# Editing a nanobody against a DUF5062 protein

The target is a DUF5062 domain-containing protein from Gammaproteobacteria, and the sequence may represent one domain of it.

Target sequence: MKKIKHEAQLLKKALQIGEQYARKRGFATFDEGTSNKVKIECIYRLLVEDKVLVPLAVDKEDGPNMKHKLVLWIHKQLPEGHPLLQD

The binder is a nanobody, with this starting sequence: QVQLQESGGGLVQAGDSLRLSCTTSGSISRFYAMGWFRQAPGEEREFGASINLDGKTYYADSVKGRFTISRDNAKNTVYLQMNSLKAEDTAVYYCAASIFPVSPSSLEYHYWGQGTQVTVSS

Predicted structure:
């Protein structure tokens, strides 16, 4: 996989944007204390269901790869010059 | 494709028990929430019970204390144990599943089964 600078910060943004996406679709918020692992999986699956993301191959569908998919998803959406695309 | 298949419906007498099953075609662990809804003739579909990934359960007031929802991840199955059945419980019962959190009574579940008839004679 291609290395992405600011991966942790991009993931945080991906989870925020993914939750906003879900709320616009009429879904509920995660309960307090929900792990990032669960949030990553739920957001990944929702975006795949809605055909926003192309699904990972079955043998590659794991937590780290789902996380990376979400990071790339946000990385591609940021406007040129955004601080998270910079050093 | 996700498919939900209900079974266990039928005709019973008031006071009887009945257990419904809902089997998924894929891993049940991919769903954040699963639930049972019901629809009597001429009425809107209404919430019965739901269970989340962490095992937390929710029940409509009309069934609380009589119905129990549970899930068996190894069998990819969710159960609804219905005790002390009443004529008012007569309905088509639908299994539903969501890949994302939903309010328990919401109809925004991603997948729905075809339904199984439960008829309670007085």
């Amino acid at each position: 996989m291609k290395k992405i600078k600011h991966e942790a910060q991009l993931l945080k943004k991906a989870l925020q944007i993914g939750e906003q996406y879900a709320r616009k679709r009429g879904f509920a918020t995660f309960d307090e204390g929900t792990s990032n692992k669960v949030k990553i999986e739920c957001i990944y699956r929702l975006l795949v269901e809605d055909k926003v993301l192309v699904p990972l191959a079955v043998d590659k569908e794991d937590g780290p790869n789902m996380k990376h998919k979400l990071v790339l998803w946000i990385h591609k959406q940021l406007p040129e010059g955004h601080p998270l695309l910079q050093d | 494709q996700v498919q939900l298949q209900e079974s266990g419906g039928g005709l019973v007498q008031a006071g009887d028990s009945l257990r419904l099953s809902c089997t998924t075609s894929g891993s049940i662990s991919r769903f954040y929430a699963m639930g049972w809804f019901r629809q009597a003739p001429g009425e809107e579909r209404e919430f019965g019970a739901s269970i989340n990934l962490d095992g937390k359960t929710y029940y409509a007031d009309s069934v609380k204390g009589r119905f129990t929802i549970s899930r068996d991840n190894a069998k990819n199955t969710v159960y609804l144990q219905m005790n002390s059945l009443k004529a008012e419980d007569t309905a088509v019962y639908y299994c539903a599943a969501s890949i994302f959190p939903v309010s328990p009574s919401s109809l925004e579940y991603h997948y729905w089964g075809q339904g199984t008839q439960v008829t309670v004679s007085s």

The target site combines helical residues (Ala22, Arg25, Val38, Glu41, Cys42, Ile43, Arg45, Leu46 and Glu49) with a loop running from Gly26 to Asp31. The nanobody meets it mainly through its CDR3 loop, with additions from CDR1 and CDR2. Numbering is sequential along each chain and follows no antibody scheme.

All structures and binding outcomes here are computed predictions, not assay results. Every edit is to the binder, and each variant is built on and compared with the template, the best design so far. Edits carry forward only when a variant becomes the template.

## Pro101Tyr

Problem: Is the Pro101Tyr variant a stronger binder?

Solution: No, it is predicted to be weaker. Pro101, in CDR3, lies against target Ala28, Thr29 and Phe30 and makes a backbone-to-backbone hydrogen bond with Ala28. Tyrosine keeps Phe30 and hydrogen-bonds to target Asp31, but loses the Ala28 bond as the pose shifts. New contacts elsewhere, including a salt bridge from binder Arg30 to target Glu49, apparently fail to compensate.

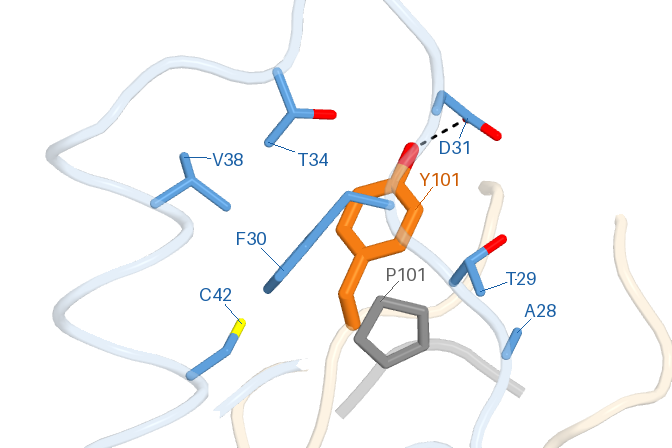
Pro101Tyr near target Ala28, Phe30 and Asp31, with the old side chain gray, the new one orange and target residues blue. The close-ups each come from a single predicted structure, whose polar contacts are dashed; the text follows the consensus of the predictions, so the two can differ.

## Tyr32Phe

Problem: Does Tyr32Phe make the nanobody bind better?

Solution: No, predicted binding is worse. Tyr32, in CDR1, rests on target Phe30, Val38 and Cys42. Phenylalanine keeps only the latter two, and binder Pro101 and Tyr111 also lose some packing. The missing hydroxyl may help seat the ring, though no hydrogen bond to the target explains its value.

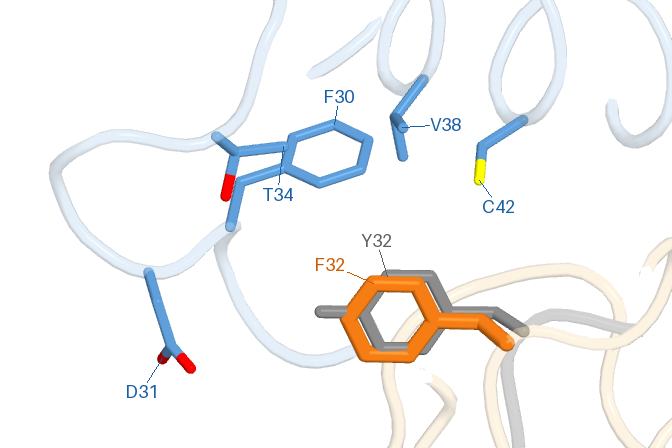
Tyr32Phe beside target Phe30, Val38 and Cys42.

## Ile99Ala

Problem: Is Ile99Ala likely to strengthen binding?

Solution: No, it is expected to weaken it greatly. Ile99, in CDR3, covers target Arg45, Leu46 and Glu49. With alanine, no reliable complex emerges. A methyl group is probably too small to cover the leucine and the carbon stems of its charged neighbours.

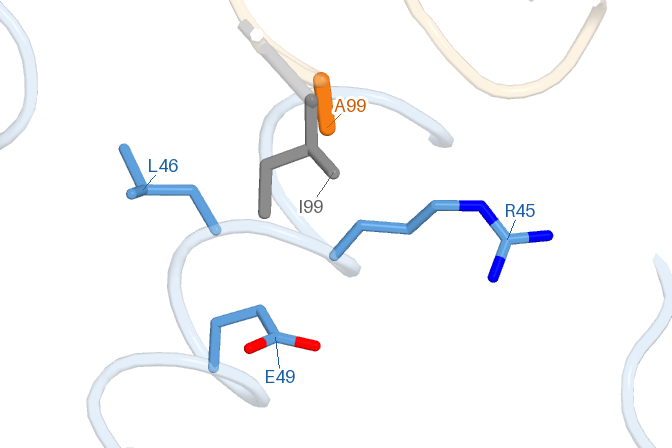
Ile99Ala beside target Arg45, Leu46 and Glu49.

## Tyr32Glu

Problem: Does the Tyr32Glu variant bind more strongly?

Solution: No, it is predicted to be much weaker, and its placement is uncertain. Glutamate replaces the ring with a charge, which probably suits the nonpolar surface of target Phe30, Val38 and Cys42 poorly.

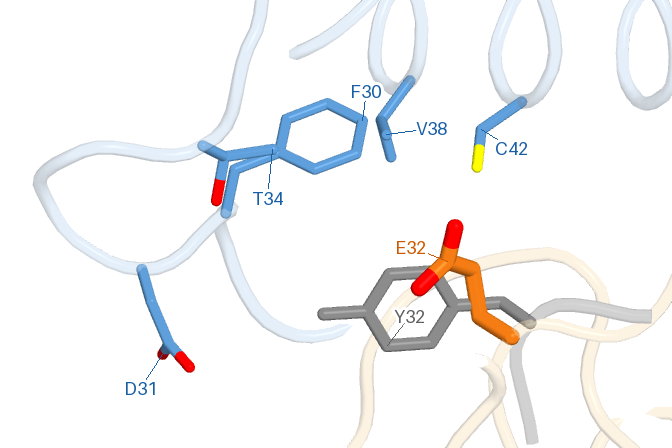
Tyr32Glu near target Phe30, Val38 and Cys42.

## Arg30Asp/Tyr32Arg

Problem: Does Arg30Asp/Tyr32Arg improve binding?

Solution: No, computed binding is far worse, with no dependable pose. Binder Arg30, in CDR1, lies against target Arg45 despite their like charges, so aspartate might seem a good match. But it is shorter, and the other edit puts a charge where Tyr32 covers nonpolar surface. Either could be responsible.

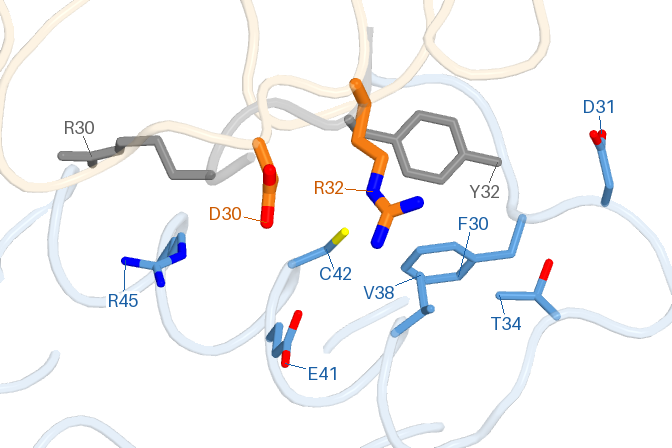
Arg30Asp/Tyr32Arg with target Phe30, Val38, Cys42 and Arg45.

## Ile99Arg

Problem: Is Ile99Arg likely to tighten binding?

Solution: No, a large loss is predicted, and the binder finds no convincing position. Arginine could in principle pair with target Glu49, but it also brings positive charge toward Arg45 and probably covers Leu46 less well than isoleucine does.

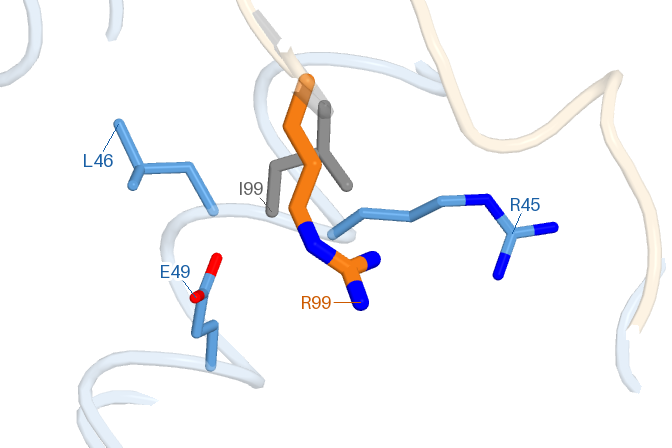
Ile99Arg near target Arg45, Leu46 and Glu49.

## Pro101Trp

Problem: Is the Pro101Trp variant a stronger binder?

Solution: No, it is modelled as much weaker. Tryptophan touches the target loop from Ala28 to Asp31, but the backbone hydrogen bond to Ala28 disappears. As with tyrosine, the pose shifts and binder Tyr32 leaves target Phe30. Compact, rigid proline probably holds CDR3 in the shape that backbone pairing needs.

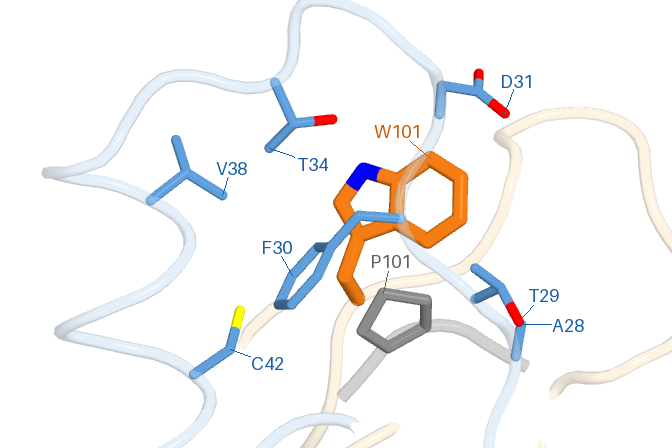
Pro101Trp against target Ala28, Thr29, Phe30 and Asp31.

## Glu108Asn

Problem: Does Glu108Asn help the nanobody bind?

Solution: Yes, predicted binding rises greatly. Glu108, in CDR3, only grazes target Arg25, Gly26 and Phe27. Asparagine hydrogen-bonds to the backbone of Arg25 and Gly26 and settles against Phe27. Its amide can donate hydrogen bonds to backbone carbonyls, which a charged glutamate cannot, and this plausibly explains the gain. The variant becomes the template.

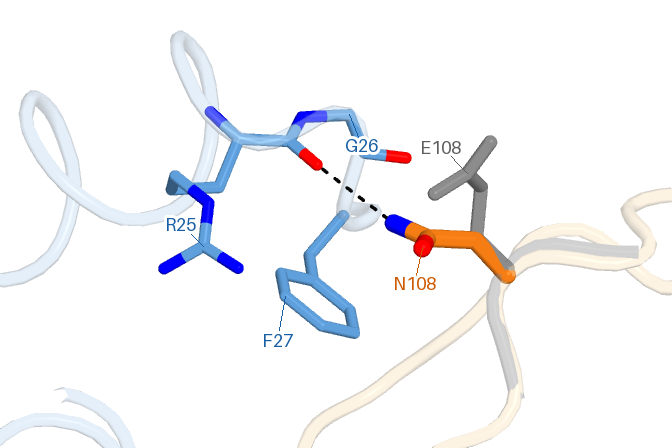
Glu108Asn beside target Arg25, Gly26 and Phe27.

## Tyr32Thr

Problem: Is Tyr32Thr likely to strengthen binding?

Solution: No, it is expected to weaken it sharply. Threonine reaches target Cys42 but neither Phe30 nor Val38, and binder Pro101 stops packing against target Ala28. A hydroxyl on a short side chain seems a poor substitute for tyrosine's reach and broad ring.

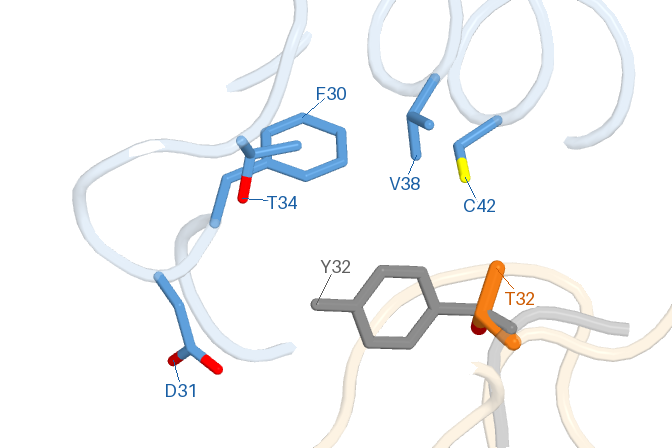
Tyr32Thr near target Phe30, Val38 and Cys42.

## Ile99Val/Ser103Asn

Problem: Is the Ile99Val/Ser103Asn variant a stronger binder?

Solution: Yes, it is predicted to be stronger. Valine, branched like isoleucine but smaller, still covers target Arg45, Leu46 and Glu49. Asn103, also in CDR3, only brushes target Ala28, as serine does. Binder Arg30 gains a salt bridge to Glu49, which may help, although it also appears in the unsuccessful Pro101 variants. Neither edit can be credited alone, and both enter the template.

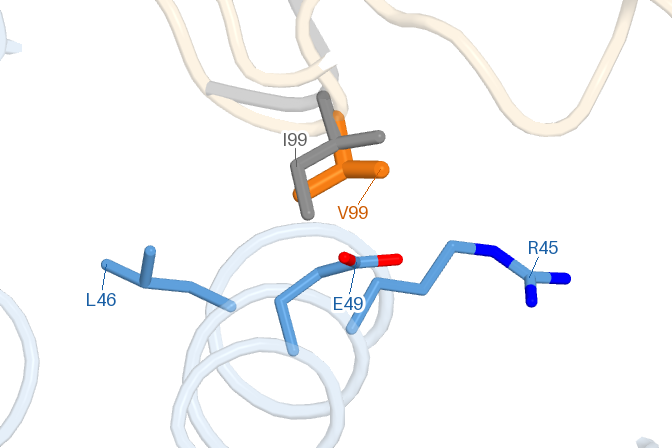
Ile99Val beside target Arg45, Leu46 and Glu49.

## Asp54Ser

Problem: Does Asp54Ser make binding better?

Solution: No, predicted binding stays about the same. Asp54, in CDR2, sits near the like-charged target Asp31. Serine removes that pairing but makes no lasting contact itself, while binder Pro101 picks up target Thr29. The repulsion seems to cost little, and the template keeps Asp54.

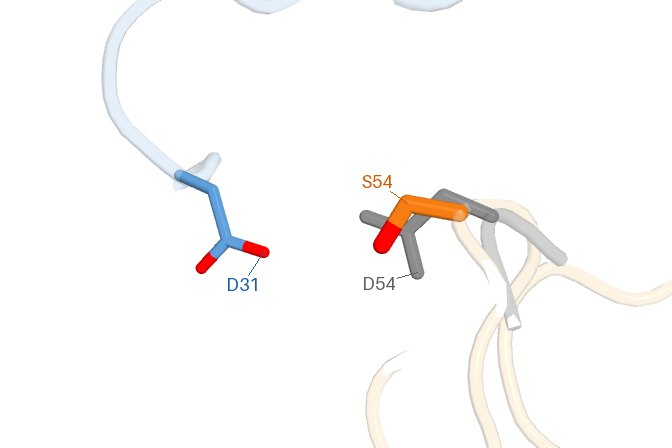
Asp54Ser near target Asp31.

## Ser98Phe/Tyr111Val

Problem: Is Ser98Phe/Tyr111Val likely to strengthen binding?

Solution: No, a steep drop is predicted. In CDR3, Ser98 scarcely meets target Phe27, whereas phenylalanine contacts Phe27, Leu46 and Glu49. However, valine gives up Tyr111's hydrogen bond and packing with Glu49. Binder Val99 also loses Glu49, and Asn108 loses its bond to target Gly26. Crowding by the new ring, removal of the old one, or both could be at fault.

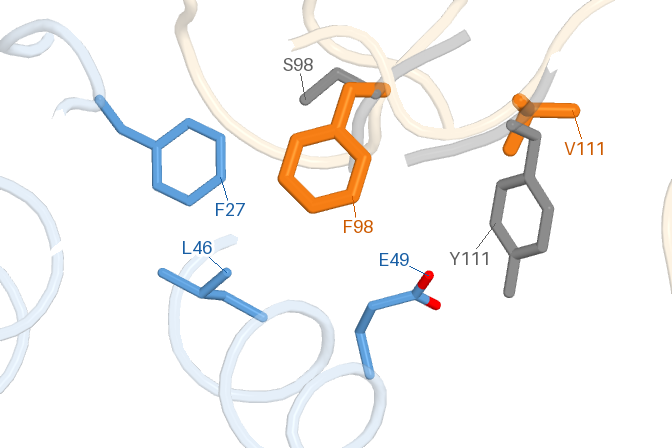
Ser98Phe/Tyr111Val with target Phe27, Leu46 and Glu49.

## Val99Trp/Val102Lys

Problem: Does the Val99Trp/Val102Lys variant bind more strongly?

Solution: No, it is computed to be far weaker and has no trustworthy pose. Tryptophan may be too bulky for Val99's place against target Arg45, Leu46 and Glu49. Lysine adds charge where Val102, also in CDR3, rests on target Phe27. Their effects cannot be separated.

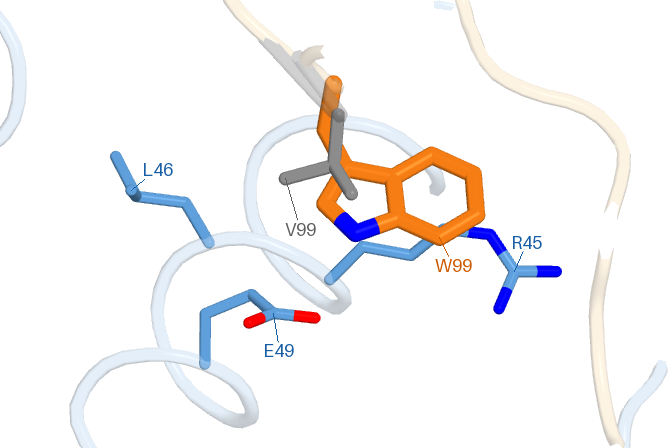
Val99Trp, laid onto the earlier design's pose, with target Arg45, Leu46 and Glu49.

## Val99Lys/Pro101Met

Problem: Does Val99Lys/Pro101Met improve binding?

Solution: No, predicted binding is much worse, and the complex is poorly defined. Lysine brings positive charge toward target Arg45 and Leu46, while methionine removes proline's rigidity beside target Ala28 and Phe30. Both echo earlier unfavorable single edits, so either may contribute.

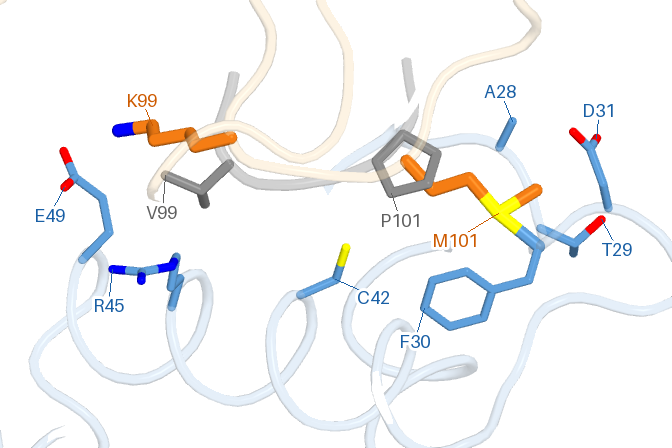
Val99Lys/Pro101Met with target Ala28, Phe30, Arg45 and Glu49.

## Asp54Gly/Phe100Tyr

Problem: Is Asp54Gly/Phe100Tyr likely to tighten binding?

Solution: No, it is predicted to be roughly neutral. Phe100, in CDR3, nestles among target Ala22, Phe27, Phe30, Cys42, Ile43 and Leu46, and tyrosine keeps all these contacts. Glycine, like serine before it, removes the charge near target Asp31 and makes no stable contact. The hydrophobic pocket appears to tolerate a hydroxyl, but neither edit is kept.

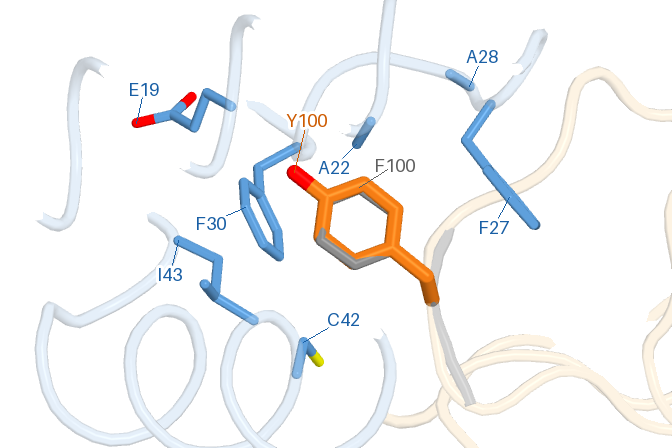
Phe100Tyr among target Ala22, Phe27, Phe30, Cys42 and Ile43.

## Arg30Trp/His110Leu

Problem: Is the Arg30Trp/His110Leu variant a stronger binder?

Solution: No, it is modelled as weaker. Tryptophan lies against target Arg45 and Glu61 and ends the like-charge pairing, but forfeits Arg30's salt bridge to Glu49. His110, in CDR3, touches target Phe27 and Glu49, while leucine keeps only Phe27. Both edits withdraw from Glu49, a plausible cause of the decline.

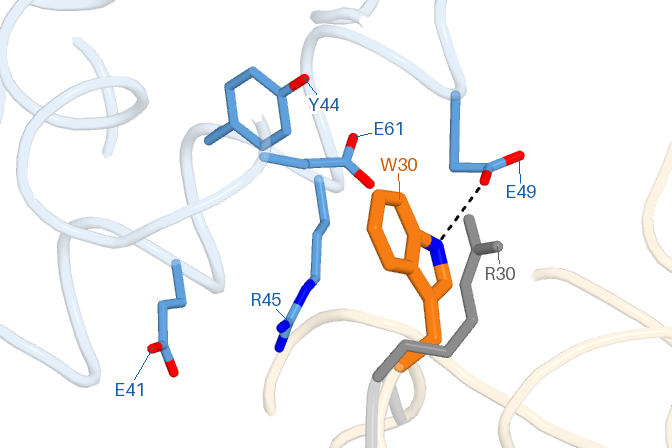
Arg30Trp near target Arg45, Glu49 and Glu61.

## Asn108Ser/Tyr111Ile

Problem: Does Asn108Ser/Tyr111Ile make the nanobody bind better?

Solution: No, computed binding falls greatly. Serine keeps the hydrogen bond to the backbone of target Gly26 but loses Arg25 and Phe27. Isoleucine touches target Glu49 without tyrosine's hydrogen bond, although binder Gln1 gains one there. Binder Tyr32 also lifts off target Val38 and Cys42. The losses are widespread and cannot be assigned to one edit.

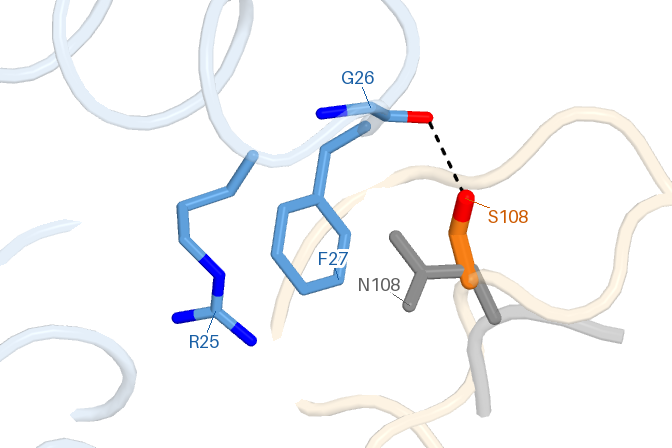
Asn108Ser beside target Arg25, Gly26 and Phe27.

## Phe100Pro/Tyr111Gln

Problem: Is Phe100Pro/Tyr111Gln likely to strengthen binding?

Solution: No, it is expected to weaken it severely, and no credible pose remains. Proline removes the aromatic ring from the target's hydrophobic pocket and may bend CDR3. Glutamine can hydrogen-bond but lacks the ring that Tyr111 lays against target Glu49. Either change could be costly.

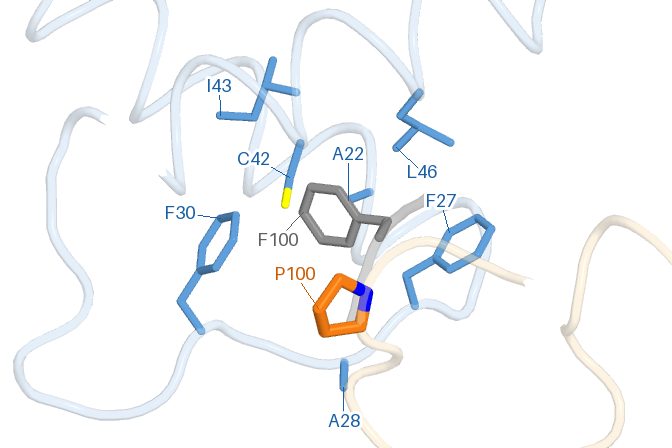
Phe100Pro, laid onto the earlier design's pose, among target Ala22, Phe27, Phe30, Cys42, Ile43 and Leu46.

## Asn108Arg

Problem: Is the Asn108Arg variant a stronger binder?

Solution: No, it is predicted to bind about as well. Arginine keeps the hydrogen bond to the backbone of target Arg25 and the contact with Phe27, and lies against Gly26 instead of bonding to it. Both side chains are hydrogen-bond donors, which may matter more here than their size. The template keeps Asn108.

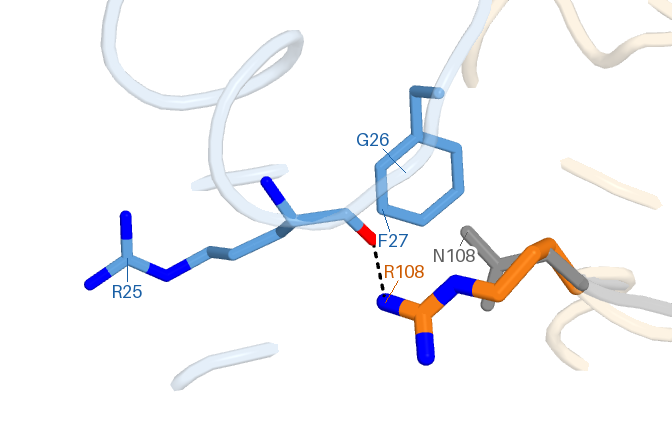
Asn108Arg beside target Arg25, Gly26 and Phe27.

## The final design

The best design overall carries Ile99Val/Ser103Asn/Glu108Asn. It is predicted to bind far better than the starting nanobody, and its interface is modelled with confidence.

Final sequence: QVQLQESGGGLVQAGDSLRLSCTTSGSISRFYAMGWFRQAPGEEREFGASINLDGKTYYADSVKGRFTISRDNAKNTVYLQMNSLKAEDTAVYYCAASVFPVNPSSLNYHYWGQGTQVTVSS

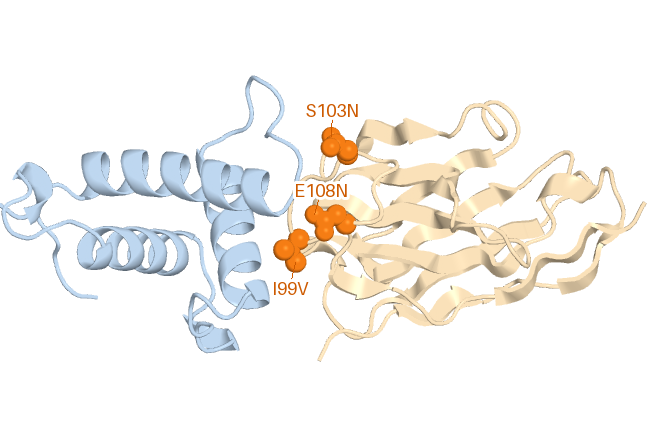
The final complex, with the target pale blue, the binder pale orange and the side chains that differ from the start as orange spheres.

## What this target wants from a binder

The predictions favor an aromatic ring at binder position 100, phenylalanine or apparently tyrosine, in the pocket lined by target Ala22, Phe27, Phe30, Cys42, Ile43 and Leu46. Beside it, they favor valine or isoleucine at 99 over target Leu46, and proline at 101, pairing with the backbone of target Ala28. Tyrosine is preferred at 32, against target Val38 and Cys42.

At binder position 108, they favor a donor such as asparagine or arginine that reaches the target backbone around Arg25 and also contacts Phe27. Binder Val102 and His110 cover that ring too. Binder Arg30, His110 and Tyr111 surround target Glu49 and seem worth keeping, though they are only ever changed alongside other residues. Near target Asp31, binder Lys56 forms a salt bridge in the final model, and removing the charge of Asp54 makes little difference.

The predictions argue against charged side chains at binder positions 32 and 99, shrinking them to threonine and alanine respectively, large aromatics at 101, and glutamate at 108. Relieving a like-charge pairing or adding a contact is not enough in itself: the favored designs add hydrogen bonds or a salt bridge at the edge while keeping the hydrophobic center seated.